The target was translation initiation factor 1A from a Thermoprotei archaeon.

Target sequence: MVKQVPEEEKQELRLPSEWEVVGVVTKLLGYDRLEVKCADGHTRIARIPGRFKKKVWFREGDIVLVAPWDFQAKSKADVVWRYSRDEVRELDKMGMLKFLETR

Starting binder sequence: HQEEEDLEAYVQYLENFLQAMENSGAAEKYPKAYEQIMAMYERNKARLEEMRRRREEEERRRRQQQ

Predicted complex (target, then binder):
Amino acid sequence: MVKQVPEEEKQELRLPSEWEVVGVVTKLLGYDRLEVKCADGHTRIARIPGRFKKKVWFREGDIVLVAPWDFQAKSKADVVWRYSRDEVRELDKMGMLKFLETR
Amino acid sequence: HQEEEDLEAYVQYLENFLQAMENSGAAEKYPKAYEQIMAMYERNKARLEEMRRRREEEERRRRQQQ
């Protein structure tokens, strides 16, 4: 070991970066697309990028992080993360899932 | 007006996020993330306020031209 490079930061809860928004999968649309009700009040059609295909199966009710497209940002997004049950539990403790209570 | 409504929703989302982090202790657990999100909030809140000012000025000008 020639240089003490900092290890990857310990596993931390993925939080939104710029314009990323938490949401809930409300419908599976086929063709790698999901309907997602987002915490900012918009419902979007989100694409599932290739890195999730064959590795992650999305279900109605899953909590996801999405990145709205630059074009049609109110209606279109890419899925950037699917939260595990443990991560959802932590988000819930933080109060970040309150938007689920407003239909 | 649509861009303003989108920015307003985003600013509200960021404010709620920051409040949740503060209430839960997450602001101390994730200090770099908290500071980043705070900066995002402040920047976009300033944008929202500027958009509102420009819209009011444009509406005033339009009424004077009508």

All structures and binding effects described here were predicted computationally, and experiments might show otherwise.

## Variant 1: Asp6→Arg

Carrying Asp6→Arg, the binder was predicted to bind the target about as before. The substitution reversed a charge in its first helix, but neither sequence could be placed reliably on the target, so no contacts could be compared. The starting design remained the reference, the best design so far.

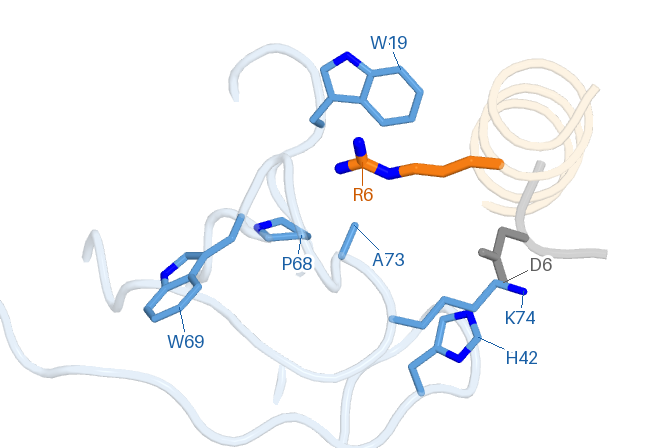
Asp6→Arg near target Trp19, Ala73 and Lys74, with the old side chain gray, the new one orange and target residues blue. Dashes in these pictures mark polar contacts in a single prediction; the text goes by what most predictions agree on, which may be fewer bonds.

## Variant 2: Asn44→His

For this binder, Asn44→His was neutral for predicted binding. An imidazole ring replaced an amide in the second helix, and both can donate and accept hydrogen bonds. The binding geometry stayed uncertain, and Asn44 was kept.

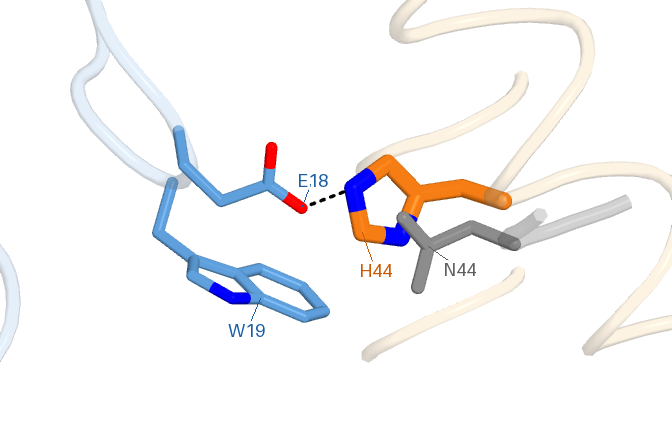
Asn44→His near target Glu18 and Trp19.

## Variant 3: Phe17→His

Predicted binding deteriorated after Phe17→His. No dependable model of the complex was available, but histidine is more polar than phenylalanine, which suggested that this first-helix position preferred a hydrophobic side chain. The substitution was discarded.

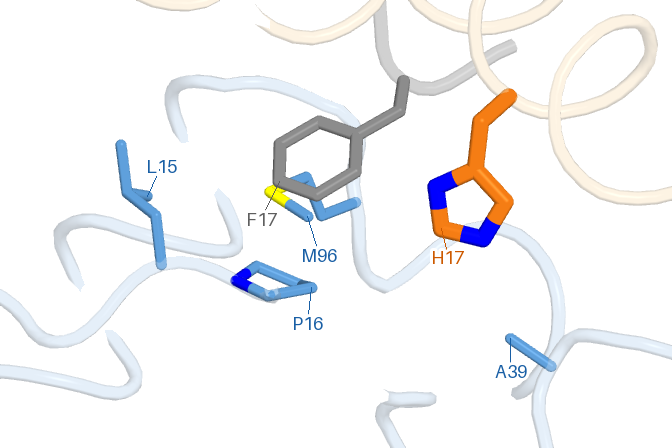
Phe17→His near target Leu15, Pro16 and Met96.

## Variant 4: Tyr13→Phe

The effect of Tyr13→Phe on computed binding was detrimental. This first-helix substitution removed only the hydroxyl, hinting at a role for that group, although the uncertain placement left any partner unidentified. Tyr13 was retained.

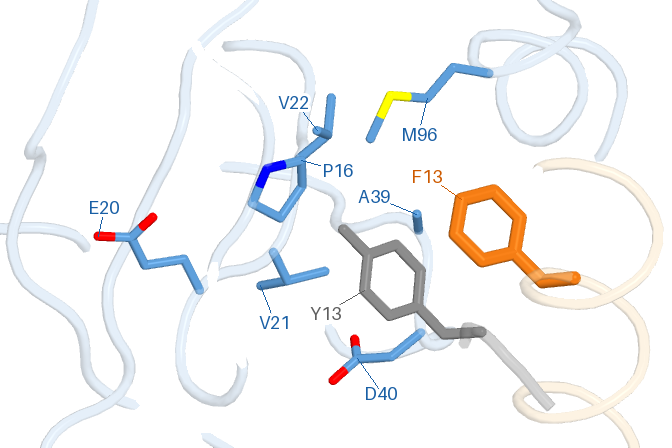
Tyr13→Phe near target Val21, Ala39 and Asp40.

## Variant 5: Tyr10→Gln

When Tyr10→Gln was introduced, predicted binding weakened. Glutamine preserved hydrogen-bonding capacity in the first helix but lacked the ring, so aromatic surface may have mattered. Neither model was reliable enough to confirm this, and the reference stood.

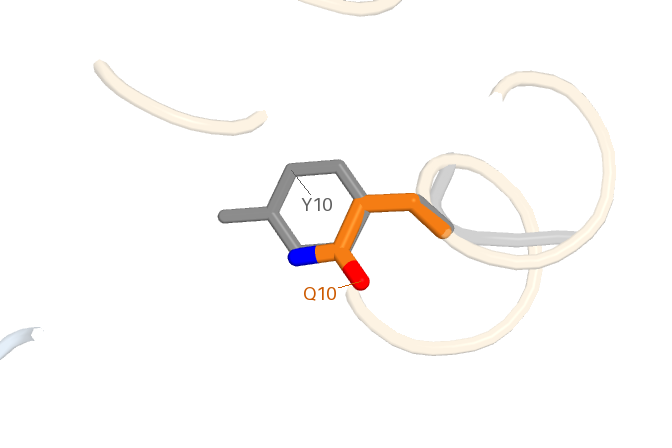
Tyr10→Gln, with the old binder laid onto the new pose and no target residue close enough to draw.

## Variant 6: Met21→Gln

With Met21→Gln, the binder was expected to bind the target less readily. A polar amide replaced a nonpolar side chain of similar length in the first helix. Hydrophobic packing may have suffered, though the interface remained undefined. Met21 was kept.

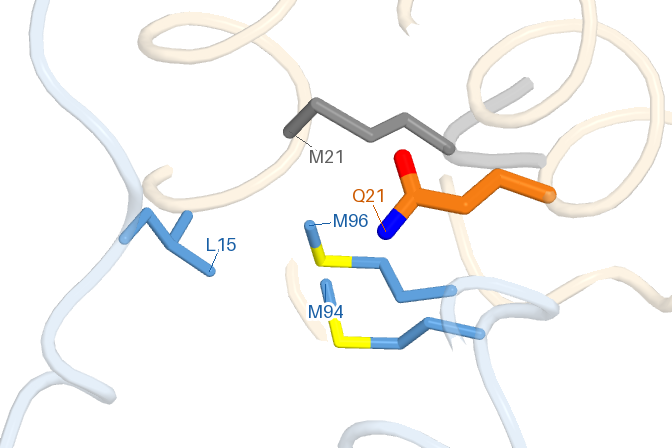
Met21→Gln near target Leu15, Met94 and Met96.

## Variant 7: Ala9→Arg

For this binder, Ala9→Arg made little difference to modelled binding. The added length and positive charge in the first helix brought no convincing binding geometry, and the substitution was not adopted.

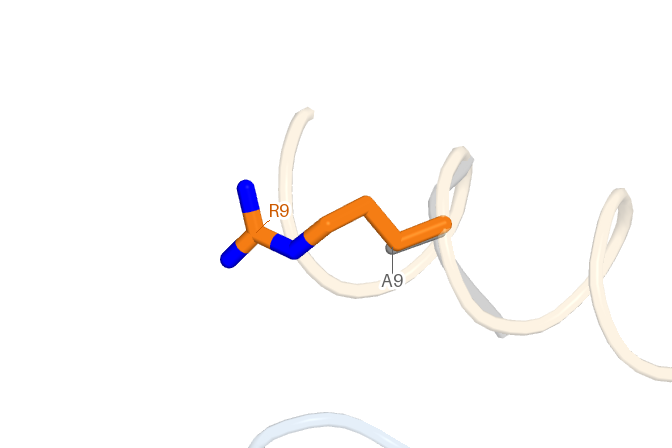
Ala9→Arg, with the old binder laid onto the new pose and no target residue close enough to draw.

## Variant 8: Ala9→Gly, Ala20→Glu and Arg43→Lys

After Ala9→Gly, Ala20→Glu and Arg43→Lys together, predicted binding remained comparable. The first helix gained flexibility and a negative charge, while the second exchanged one basic residue for another. The complex was still unresolved, and opposing effects could not be excluded. None was carried forward.

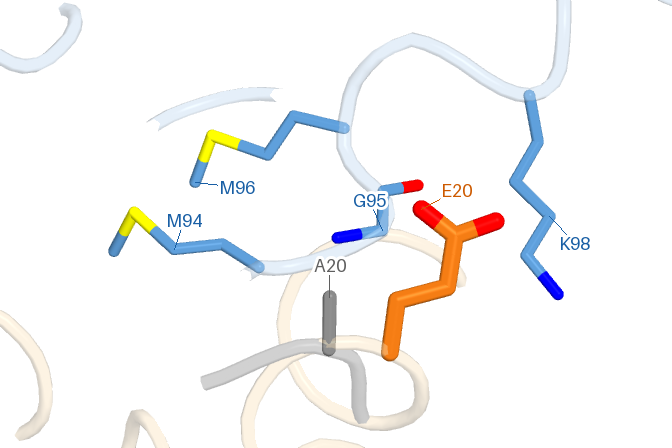
Ala20→Glu near target Met94, Gly95, Met96 and Lys98.

## Variant 9: Tyr10→Trp

The predicted effect of Tyr10→Trp on binding was unfavorable. No trustworthy contacts were available, but together with variant 5 this suggested that neither a polar group nor a larger ring could replace tyrosine's particular shape and hydroxyl. Tyr10 stayed.

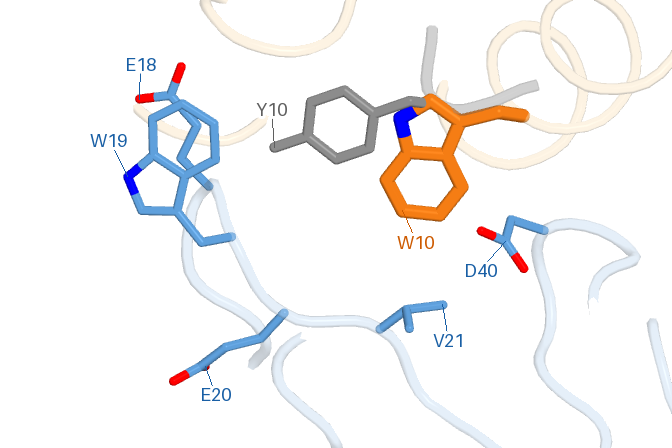
Tyr10→Trp near target Glu18, Trp19 and Glu20.

## Variant 10: Asp6→Arg and Tyr10→Gln

When Asp6→Arg and Tyr10→Gln were combined, computed binding weakened. The binder's placement was again uncertain. Because the former had been neutral alone and the latter detrimental, loss of the tyrosine was the likelier cause. The pair was discarded.

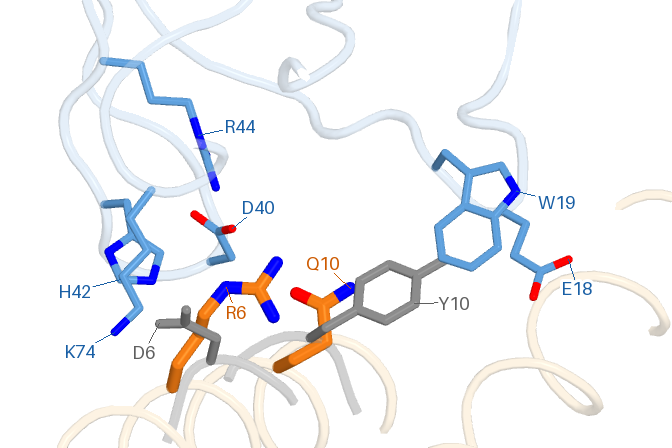
Asp6→Arg and Tyr10→Gln near target Glu18, Trp19 and Lys74.

## Variant 11: Ser24→Gln

Bearing Ser24→Gln, the binder was predicted to bind more readily. The complex could now be modelled with confidence, with Gln24, at the end of the first helix, resting against target Met94 and Gly95. Its longer side chain may have helped settle this end of the binder, although serine's contacts were unknown. This variant became the reference.

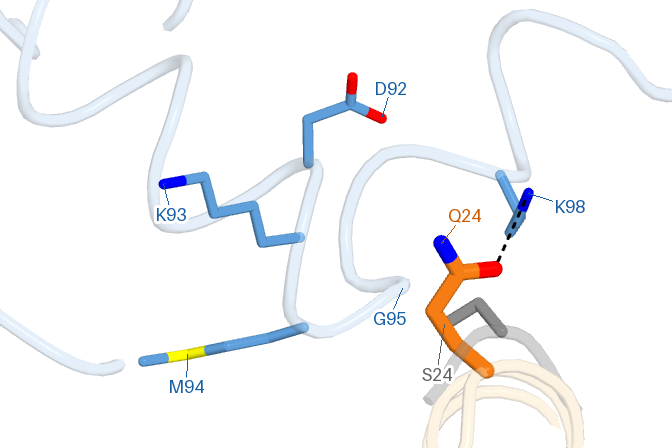
Ser24→Gln near target Lys93, Met94 and Gly95, with the old binder laid onto the new pose.

## Variant 12: Tyr13→Asp

For this binder, Tyr13→Asp greatly hindered predicted binding. Tyr13 had lain against target Val21, Ala39 and Asp40, whereas the variant had no well-defined position on the target. Aspartate probably covered the nonpolar residues poorly and may have been repelled by target Asp40. Tyr13 was retained.

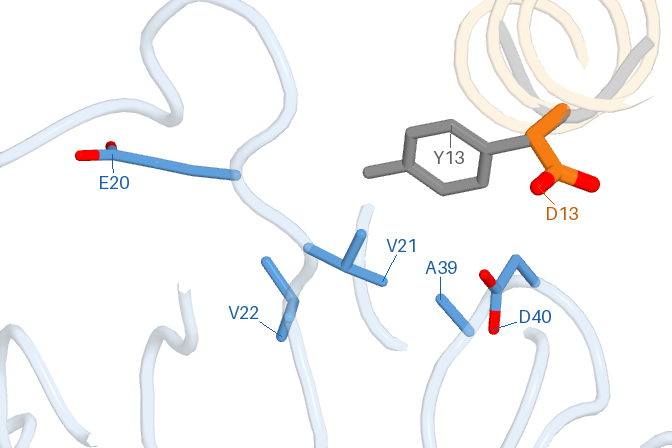
Tyr13→Asp near target Val21, Ala39 and Asp40, with the variant laid onto the earlier design's pose.

## Variant 13: Asp6→Arg and Ala9→Asn

Modelled binding improved after Asp6→Arg and Ala9→Asn. Asp6 had only grazed target Trp19, whereas Arg6 packed against target Trp19 and Ala73 and formed a salt bridge with target Asp70. Ala9 had lacked a persistent contact, and Asn9 just reached target Lys74.

Arginine's length and charge appeared to suit this aromatic and acidic patch. However, it had been neutral in the starting design and neither substitution was tested alone in this reference, so the gain belonged to the pair. Both were carried forward.

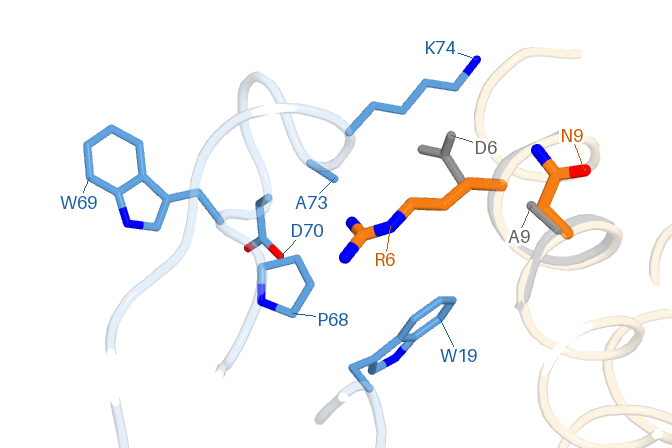
Asp6→Arg and Ala9→Asn near target Trp19, Asp70, Ala73 and Lys74.

## Variant 14: Phe17→Leu

The effect of Phe17→Leu on predicted binding was favorable. Both side chains packed against target Met96, so the contacts alone did not explain the gain. Leucine may have fitted better while preserving the hydrophobicity that histidine had lacked. Leu17 entered the reference.

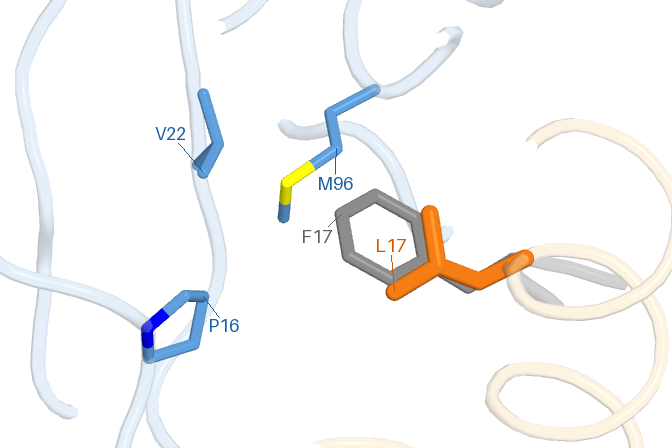
Phe17→Leu near target Pro16, Val22 and Met96.

## Variant 15: Gln2→Pro, Gln24→Ala and Ile37→Phe

When Gln2→Pro, Gln24→Ala and Ile37→Phe were introduced, predicted binding improved. Binder position 2 made no lasting target contact before or after. Gln24 had hydrogen-bonded to the backbone of target Asp92 and packed against target Met94, Gly95 and Lys98, whereas Ala24 only brushed target Lys93, Met94 and Gly95. In the second helix, Ile37 had scarcely reached target Pro16, but Phe37 lay against target Leu15, Pro16 and Met96.

Elsewhere, binder Glu5 gained a salt bridge with target Lys74, and binder Tyr10 gained packing against target Glu18. Binder Met21 lost its packing against target Met96, as did binder Ala33 against target Leu15 and Met94. The phenyl ring plausibly filled a hydrophobic patch, but no variant isolated its contribution. All three substitutions were kept.

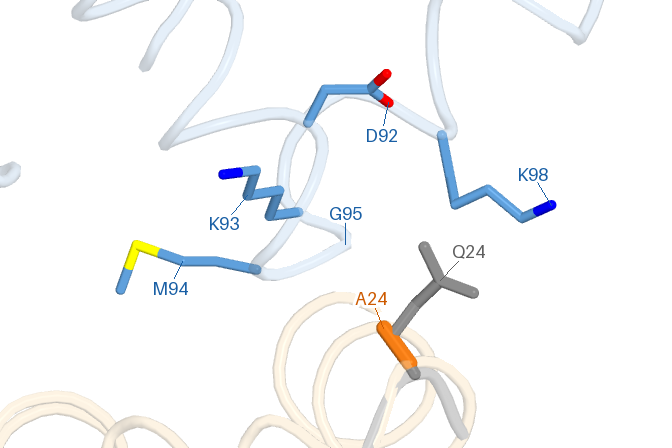
Gln24→Ala near target Asp92, Lys93, Met94, Gly95 and Lys98.

## Variant 16: Tyr10→Gln

With Tyr10→Gln in the updated reference, the binder was expected to bind less readily. Tyr10 had packed against target Glu18 and Trp19 and hydrogen-bonded to the latter's backbone. Gln10 kept only the packing against target Trp19, and binder Tyr30 also lost its packing against target Lys93. Tyrosine probably supplied both a broad surface and a well-placed hydroxyl, and it was retained.

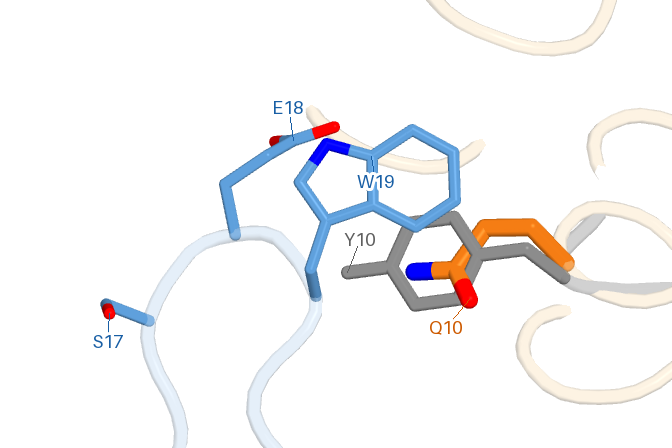
Tyr10→Gln near target Ser17, Glu18 and Trp19.

## Variant 17: Tyr13→Lys

For this binder, Tyr13→Lys severely hindered computed binding. The reference's ring had covered target Val21, Ala39 and Asp40, and without it the binder could no longer be placed reliably. Lysine might have paired with target Asp40, yet both charges had now fared badly here, suggesting that tyrosine's packing mattered more. The substitution was discarded.

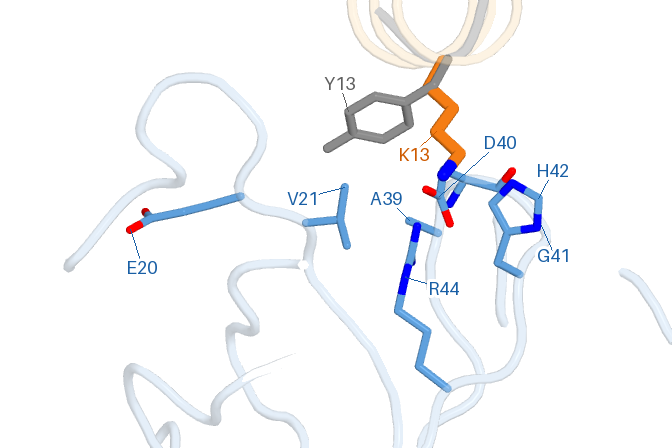
Tyr13→Lys near target Val21, Ala39 and Asp40, with the variant laid onto the earlier design's pose.

## Variant 18: Tyr13→Phe

Predicted binding deteriorated sharply after Tyr13→Phe in the current reference. The binder shifted, and Phe13 met target Ala39, Met96, Lys98 and Phe99, leaving target Val21 and Asp40. Binder Arg6 moved from target Trp19 and Ala73 to target Gly41 and His42 and hydrogen-bonded to the backbone of target Asp40. The salt bridge between binder Glu5 and target Lys74 was lost.

The hydroxyl may have kept the ring beside polar target Asp40 and away from a more hydrophobic patch, although no hydrogen bond was identified for it. Tyr13 was kept.

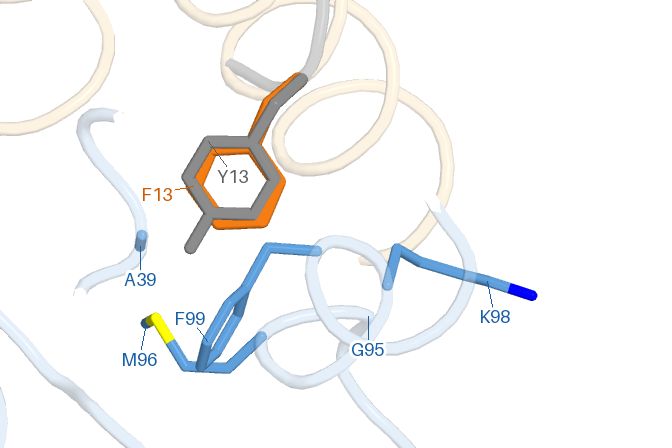
Tyr13→Phe near target Ala39, Met96, Lys98 and Phe99, with the old binder laid onto the new pose.

## Final design and target preferences

Variant 15 was the best design overall, with a confidently modelled interface and far better predicted binding than the start. It carried Gln2→Pro, Asp6→Arg, Ala9→Asn, Phe17→Leu, Ser24→Ala (by way of glutamine) and Ile37→Phe.

Final binder sequence: HPEEERLENYVQYLENLLQAMENAGAAEKYPKAYEQFMAMYERNKARLEEMRRRREEEERRRRQQQ

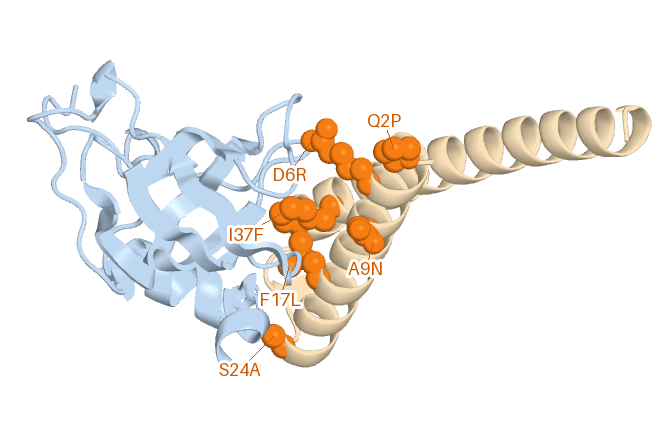
The final complex, with the target pale blue, the binder pale orange and side chains that differ from the start as orange spheres.

The predictions most clearly favored tyrosine at two binder positions: Tyr10 against target Glu18 and Trp19, and Tyr13 against target Val21, Ala39 and Asp40. They also favored hydrophobic side chains over target Leu15, Pro16, Met94 and Met96, supplied by binder Leu17, Met21 and Phe37, the last supported only in combination.

Other modelled contacts were less directly tested. Binder Arg6 and Leu7 packed against target Trp19, and binder Glu5 paired with target Lys74. Target Glu18 was met by basic or hydrogen-bonding side chains, forming salt bridges with binder Arg43 and Arg47 and a hydrogen bond with binder Asn44. Binder Tyr30 hydrogen-bonded to target Glu90 and lay against target Lys93 and Met94.

The predictions argued against glutamine or tryptophan at binder position 10, histidine at 17 and glutamine at 21. Above all, they disfavored placing a charge at position 13 or removing its hydroxyl.